# A helical minibinder against a Methylobacterium DUF1843 protein

The surface in question was a mostly helical face of a DUF1843 domain-containing protein from Methylobacterium, where alanines and larger hydrophobic side chains lay among scattered charges. A 71-residue minibinder covered it with two helices. Every structure here, and every gain, loss or tie, was estimated by computation and not measured.

The target sequence: MDWSDCKHNPQAYGLAAAALTVALIKNLAVKGVLSQAEAREIVSSAQRELERSQASHVKAAKKIVENEIMPDFPDQ

The starting binder: MSEKEKSKAKEIKIILRIIDKVLIVNEKMFEYIVKSGDDDGDEDLKELIKVLIKILKKLKEKVAKKLEKLQ

Predicted starting complex, target first:
Amino acid sequence: MDWSDCKHNPQAYGLAAAALTVALIKNLAVKGVLSQAEAREIVSSAQRELERSQASHVKAAKKIVENEIMPDFPDQ
Amino acid sequence: MSEKEKSKAKEIKIILRIIDKVLIVNEKMFEYIVKSGDDDGDEDLKELIKVLIKILKKLKEKVAKKLEKLQ
Repeated sequence: MDWSDCKHNPQAYGLAAAALTVALIKNLAVKGVLSQAEAREIVSSAQRELERSQASHVKAAKKIVENEIMPDFPDQ
Repeated sequence: MSEKEKSKAKEIKIILRIIDKVLIVNEKMFEYIVKSGDDDGDEDLKELIKVLIKILKKLKEKVAKKLEKLQ
């Protein structure tokens, strides 16, 4: 798949935006700029915003955050 | 302010610029989806990016407060 196909795929842009944002938060937590608790709070606020949404893909997005993102930011 | 605190403050200022650049990227991606999306199927994607922008703004606020405490 070449670049021009990706440019016309809005879902690919959403995935890229999510990947960049998560990577930034993870790296700031690793560097100690954010505590693990602070990073978890930011990700949890994203979950709360998704729960308020009526969008049809909210359930899938919520599961992705729960299963793929939140485990990188444990409570302790 | 100690030398360690001055160095940390400079690092945090660079990080704030990086957060701003990621915000701009998300806002441009949102604009692209709005311009290229002409059906209701893109609403889920718009909501995702809106959530990403909101949490990036929260991240910027938290990091900016850490800078204020050093200065």

Mutations were always made in the binder. Each variant was built on the best design so far, which we will call the reference, and compared with it.

## Along the first helix

We began with K21→N, and predicted binding was essentially unchanged. Neither lysine nor asparagine kept steady contact with the target, so the starting design remained the reference.

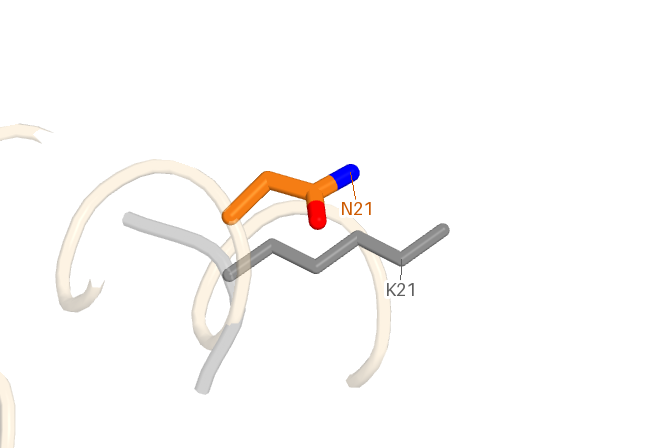
K21→N, with no target residue near enough to draw; in the close-ups, old side chains are gray, new ones orange and target residues blue. Dashes in these pictures mark polar contacts in a single prediction; the text goes by what most predictions agree on, which may be fewer bonds.

The second variant paired K21→N with K28→M, and predicted binding was stronger. Since K21→N alone had been neutral, the methionine seemed to make the difference, at least in this pairing. Yet neither position held a steady contact before or after, so any effect was probably indirect. Elsewhere, binder V22 reached target L20, binder N26 hydrogen-bonded to target T21, and binder E43 met target H57. Both mutations were carried forward.

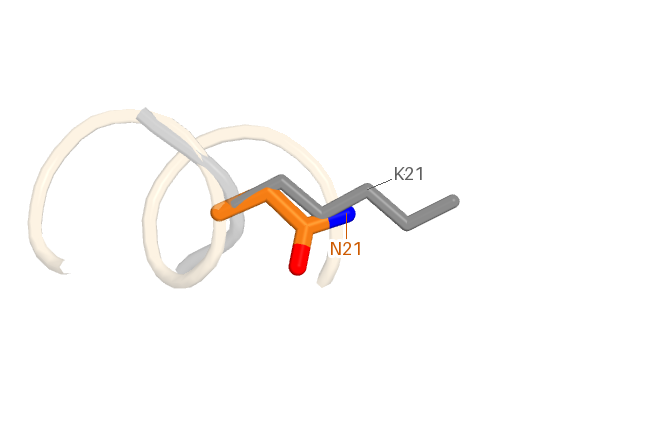
K21→N in the second variant, with no target residue close enough to show.

## Around target H57 and A17

D44→I, in the second helix, gave stronger predicted binding. The aspartate had rested against target H57, V58 and A60, with a hydrogen bond to the V58 backbone. Isoleucine gave up that bond and lay against H57, A60 and A61, while binder L48 reached target I64. A nonpolar side chain probably suited this alanine-rich patch better than a charge, which is costly to shield from water. This became the reference.

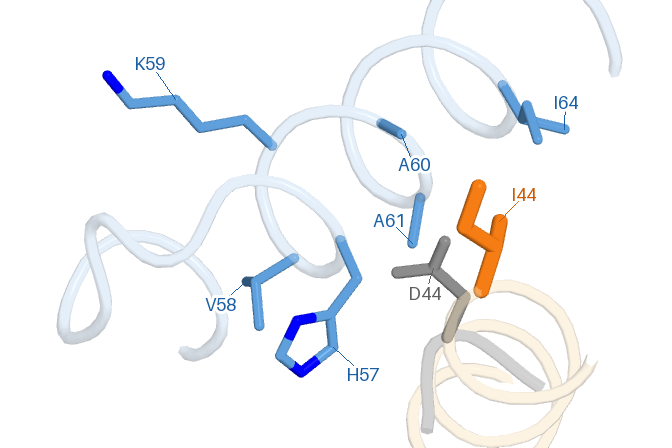
D44→I beside target H57, V58, A60, A61 and I64.

With N26→Q, in the first helix, predicted binding stayed about level. The asparagine had only grazed target A17 and T21. The longer glutamine hydrogen-bonded to T21 and the A17 backbone, but such bonds may simply have replaced bonds to water. The reference stood.

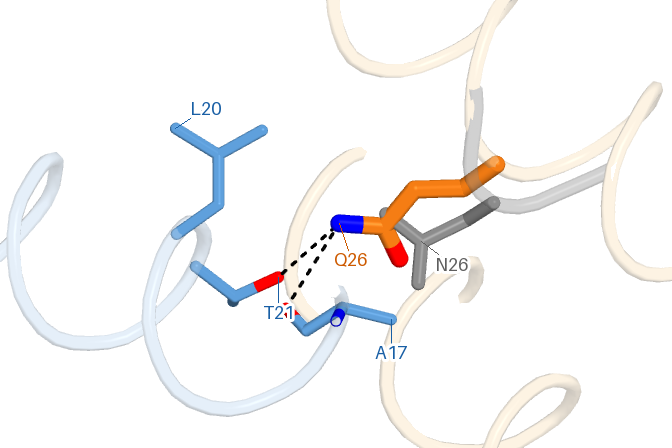
N26→Q near target A17, L20 and T21.

The combination of M29→R and L45→M made predicted binding much weaker and was discarded. Binder M29 had covered target Y13 and A17, and binder L45 had covered target P10 and G14. The variant could not be placed on the target with confidence, so its contacts were unknown. A charged arginine on that largely nonpolar surface was a plausible cause, but neither mutation was tested alone.

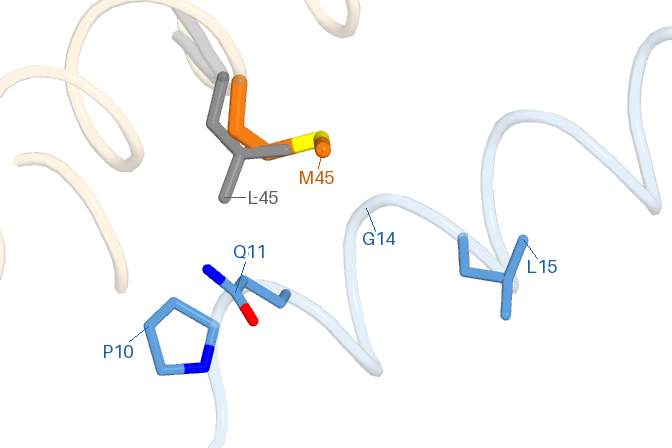
L45→M, with the variant laid onto the earlier design's pose, near target P10, Q11, G14 and L15.

Back in the second helix, E47→L weakened predicted binding. Glutamate had touched target H57 and V58, whereas leucine reached only H57. Perhaps this spot favored a polar side chain, even though nearby binder position 44 had welcomed a hydrophobic one. The glutamate stayed.

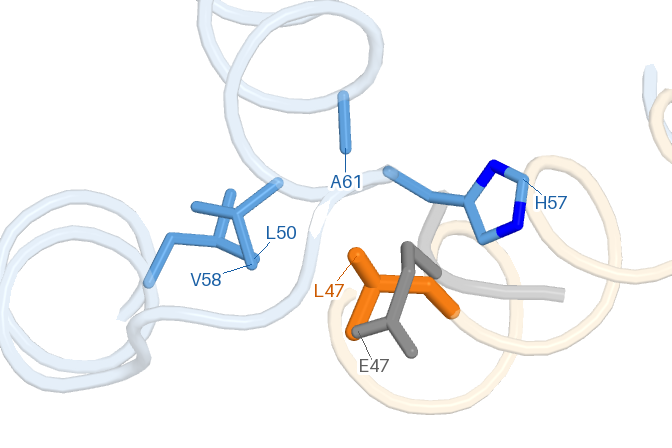
E47→L beside target L50, H57, V58 and A61.

## From target Y13 to L28

Y32→V, in the first helix, made no appreciable difference to predicted binding. Tyrosine had hydrogen-bonded to the backbone of target H8 and leaned on P10 and Y13. Valine kept only Y13, which suggested that the rest was dispensable. It was not adopted.

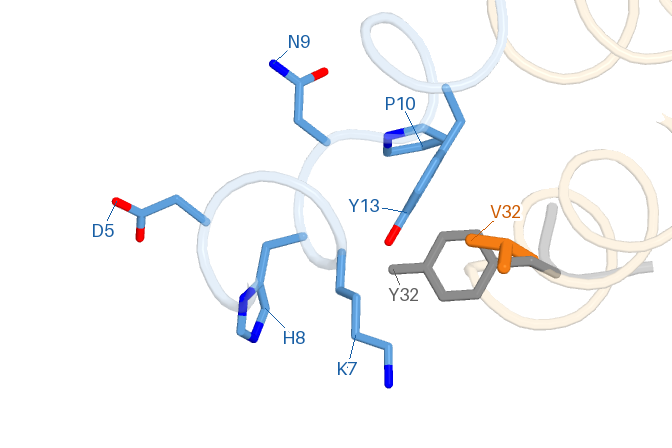
Y32→V near target H8, P10 and Y13.

Predicted binding also held steady with V22→M. Valine had touched target L24, and the flexible methionine spread across L20, T21 and L24. Meanwhile, binder M29 lost target A17 and binder Y32 lost target Y13, possibly offsetting the wider coverage. We kept the valine.

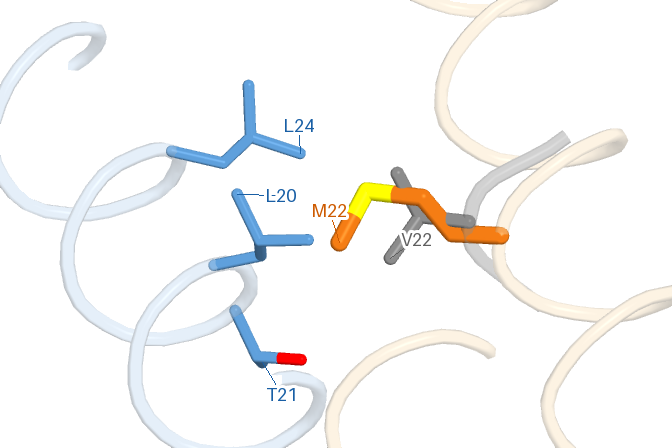
V22→M against target L20, T21 and L24.

Y32→L left predicted binding much as it was. Like valine, leucine retained target Y13 without the P10 contact or the hydrogen bond to H8. The position apparently did not need an aromatic ring, though the reference kept its tyrosine.

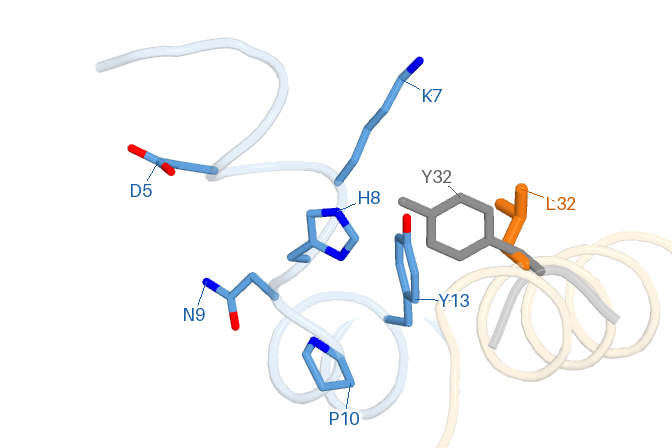
Y32→L near target H8, P10 and Y13.

Next came L52→A, in the second helix, and predicted binding was far weaker. Leucine had sat over target A17, A18 and T21, while alanine reached only T21. Binder K58 also lost its salt bridge to target E49. Small target residues leave room that a binder side chain can fill, and trimming this one probably opened a gap in the middle of the interface. The leucine was retained.

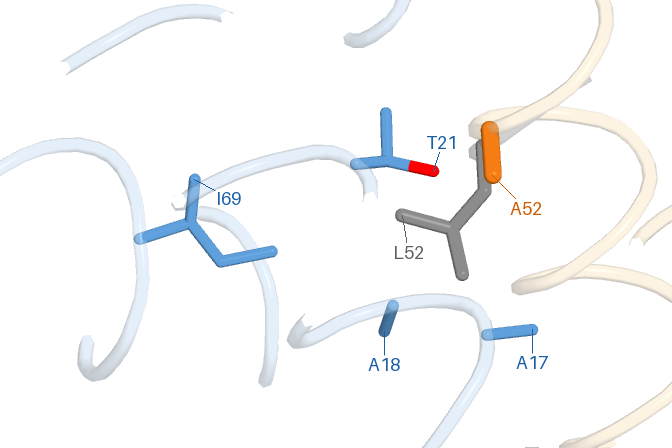
L52→A facing target A17, A18, T21 and I69.

When I15→K and D42→M were made together, predicted binding weakened. Isoleucine had touched target L28 and V33. Lysine kept only L28, and binder E11 lost its salt bridge to target K31. At binder position 42, methionine settled against target P10, which aspartate had only brushed. A positive charge beside a hydrophobic patch and near target K31 may have been unfavorable, but the two effects could not be separated. Neither mutation was kept.

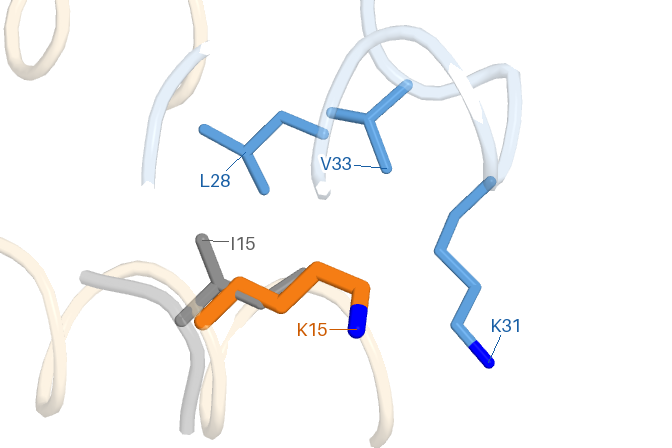
I15→K beside target L28, K31 and V33.

M29→I together with S36→Q produced stronger predicted binding. Isoleucine covered target Y13 and A17 just as methionine had. Glutamine skimmed target K7 and H8, where serine had made no steady contact. These small differences did not clearly explain the gain, and neither mutation could take sole credit. Both entered the reference.

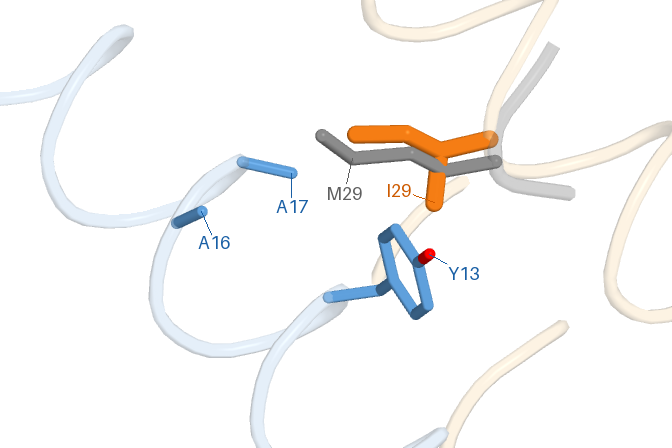
M29→I next to target Y13, A16 and A17.

## Around target L50

V51→F, in the second helix, strengthened predicted binding. Valine had reached only target L50. The phenylalanine ring extended to A46, Q47, V65 and I69 as well, apparently filling a largely hydrophobic pocket between target helices that valine was too short to occupy. This variant became the reference.

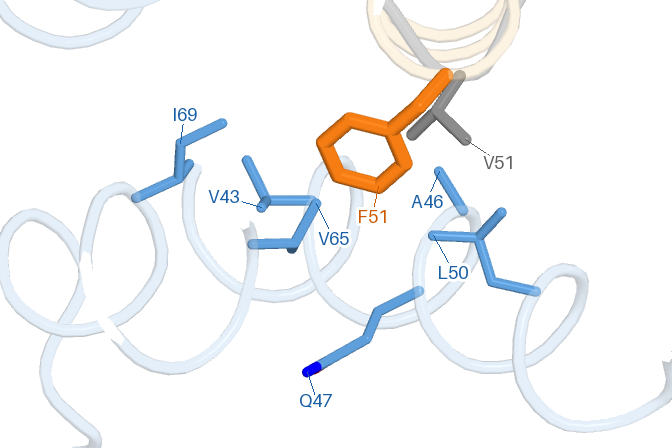
V51→F among target V43, A46, Q47, L50, V65 and I69.

## The first helix and its neighbors

With N26→D and Y32→A, predicted binding was about the same. By then the reference's N26 was again hydrogen-bonded to target T21, and aspartate preserved that bond. Alanine touched only target C6, giving up tyrosine's contacts with K7, P10 and Y13 and its backbone hydrogen bonds to K7 and H8. That fitted the tolerance already seen at binder position 32. The reference did not change.

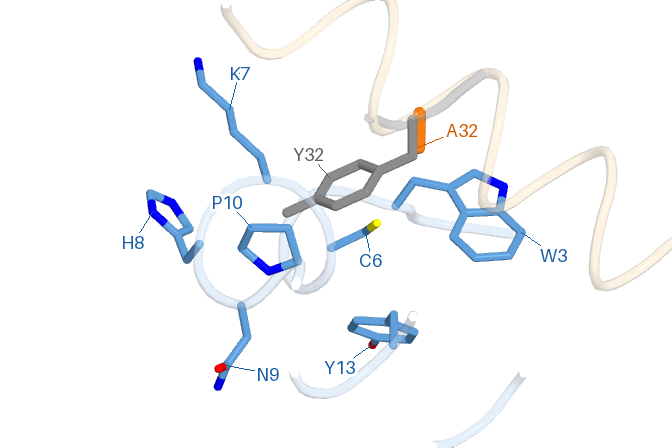
Y32→A near target C6, K7, H8, P10 and Y13.

V22→L brought weaker predicted binding and was dropped. Valine had bridged target L20 and L24, but leucine held only L20, and the bond from binder N26 to target T21 disappeared. Size alone was an unlikely cause, since methionine had been tolerated earlier. Leucine's branched end may have fitted poorly where valine and methionine could both reach target L24.

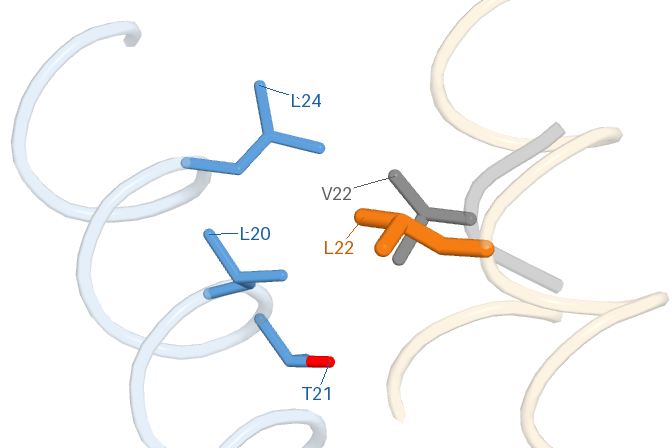
V22→L against target L20, T21 and L24.

After I15→V, predicted binding showed no clear shift. The shorter valine kept target L28 and lost V33. Lysine had lost V33 too, so that contact alone probably did not explain the earlier paired result. Isoleucine remained in the reference.

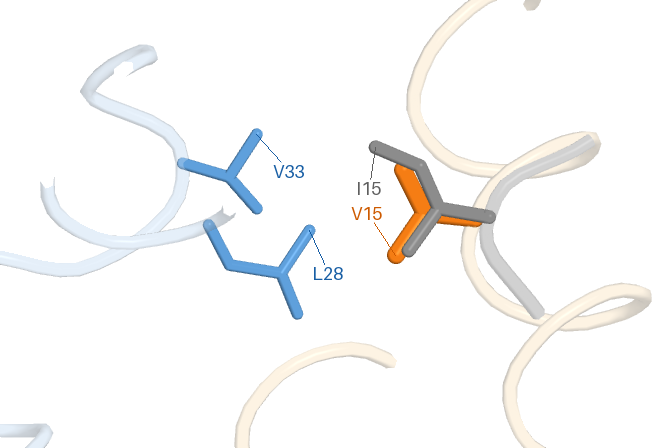
I15→V beside target L28 and V33.

For I29→Y combined with K62→W, predicted binding was weaker. Tyrosine added target P10 to isoleucine's contact with Y13. In the second helix, tryptophan rested on target E38 and I42, which lysine had only skirted. However, binder V22 lost target L20 and L24, and binder I15 lost target V33. The bulky rings may have pushed the first helix out of place, although neither could be blamed individually. The pair was set aside.

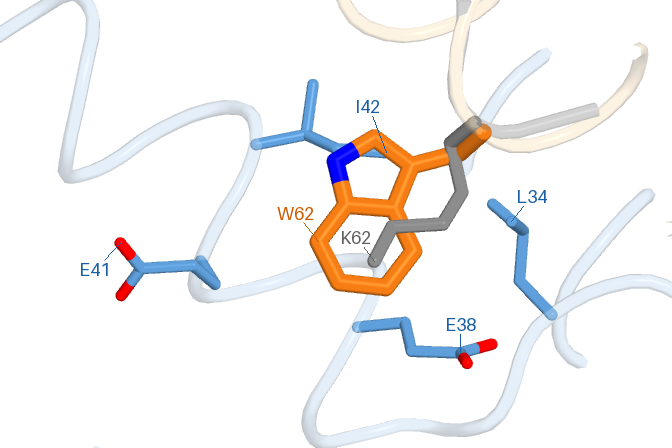
K62→W near target L34, E38, E41 and I42.

V25→G left predicted binding roughly level, and the reference stood. Neither residue made steady contact with the target. The hydrogen bond from binder N26 to target T21 vanished without an evident penalty, suggesting that it contributed little.

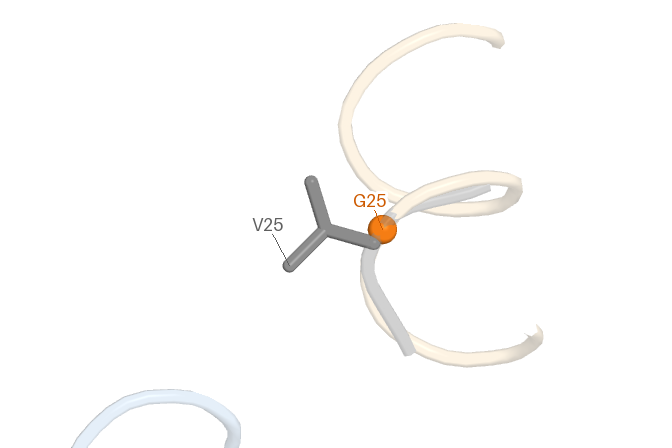
V25→G, with no target residue near enough to draw.

## The interface as a whole

The best design was the variant that introduced V51→F, and it also carried K21→N, K28→M, M29→I, S36→Q and D44→I. Its predicted binding was much stronger than that of the starting design, and its interface was modelled with confidence.

Its sequence: MSEKEKSKAKEIKIILRIIDNVLIVNEMIFEYIVKQGDDDGDEILKELIKFLIKILKKLKEKVAKKLEKLQ

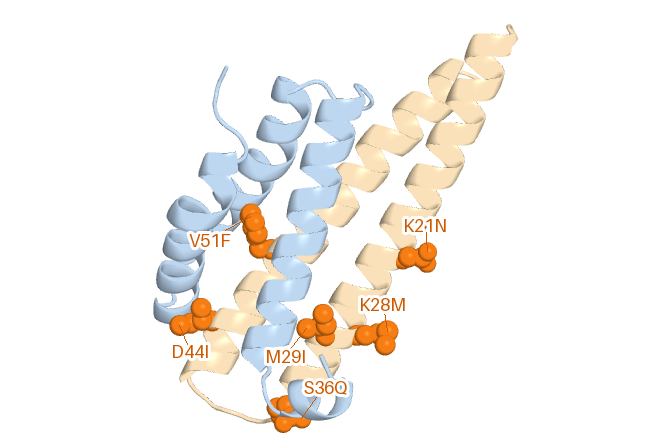
The whole complex, with the target pale blue, the binder pale orange and the side chains that differ from the start shown as orange spheres.

So what did this target want? Above all, the predictions favored well-fitted hydrophobic side chains along the binder's second helix: leucine at 52 over target A17, A18 and T21, an aromatic ring at 51 reaching target V65 and I69, and isoleucine at 44 against target H57, A60 and A61. Binder L48, I55, L56 and L59 extended that stripe, though they were never varied. At its edges, glutamate was preferred to leucine at binder position 47. Untested salt bridges joined binder E11 to target K31, binder K54 and K58 to target E49, and binder K66 to target E38.

On the first helix, the predictions favored modest nonpolar residues: isoleucine or valine at 15 against target L28, valine or methionine at 22 against target L20 and L24, and isoleucine at 29 against target Y13, a choice made together with glutamine at 36. Methionine at 28 appeared to help indirectly, while positions 26 and 32 tolerated the replacements tried.

The predictions argued against shrinking binder L52 and against leucine at 22 or 47. More tentatively, because the mutations came in pairs, they discouraged positive charges at 15 or 29 and bulky rings at 29 and 62 together. Extra hydrogen bonds offered little predicted benefit on this surface, where filling the available hydrophobic space seemed to matter more.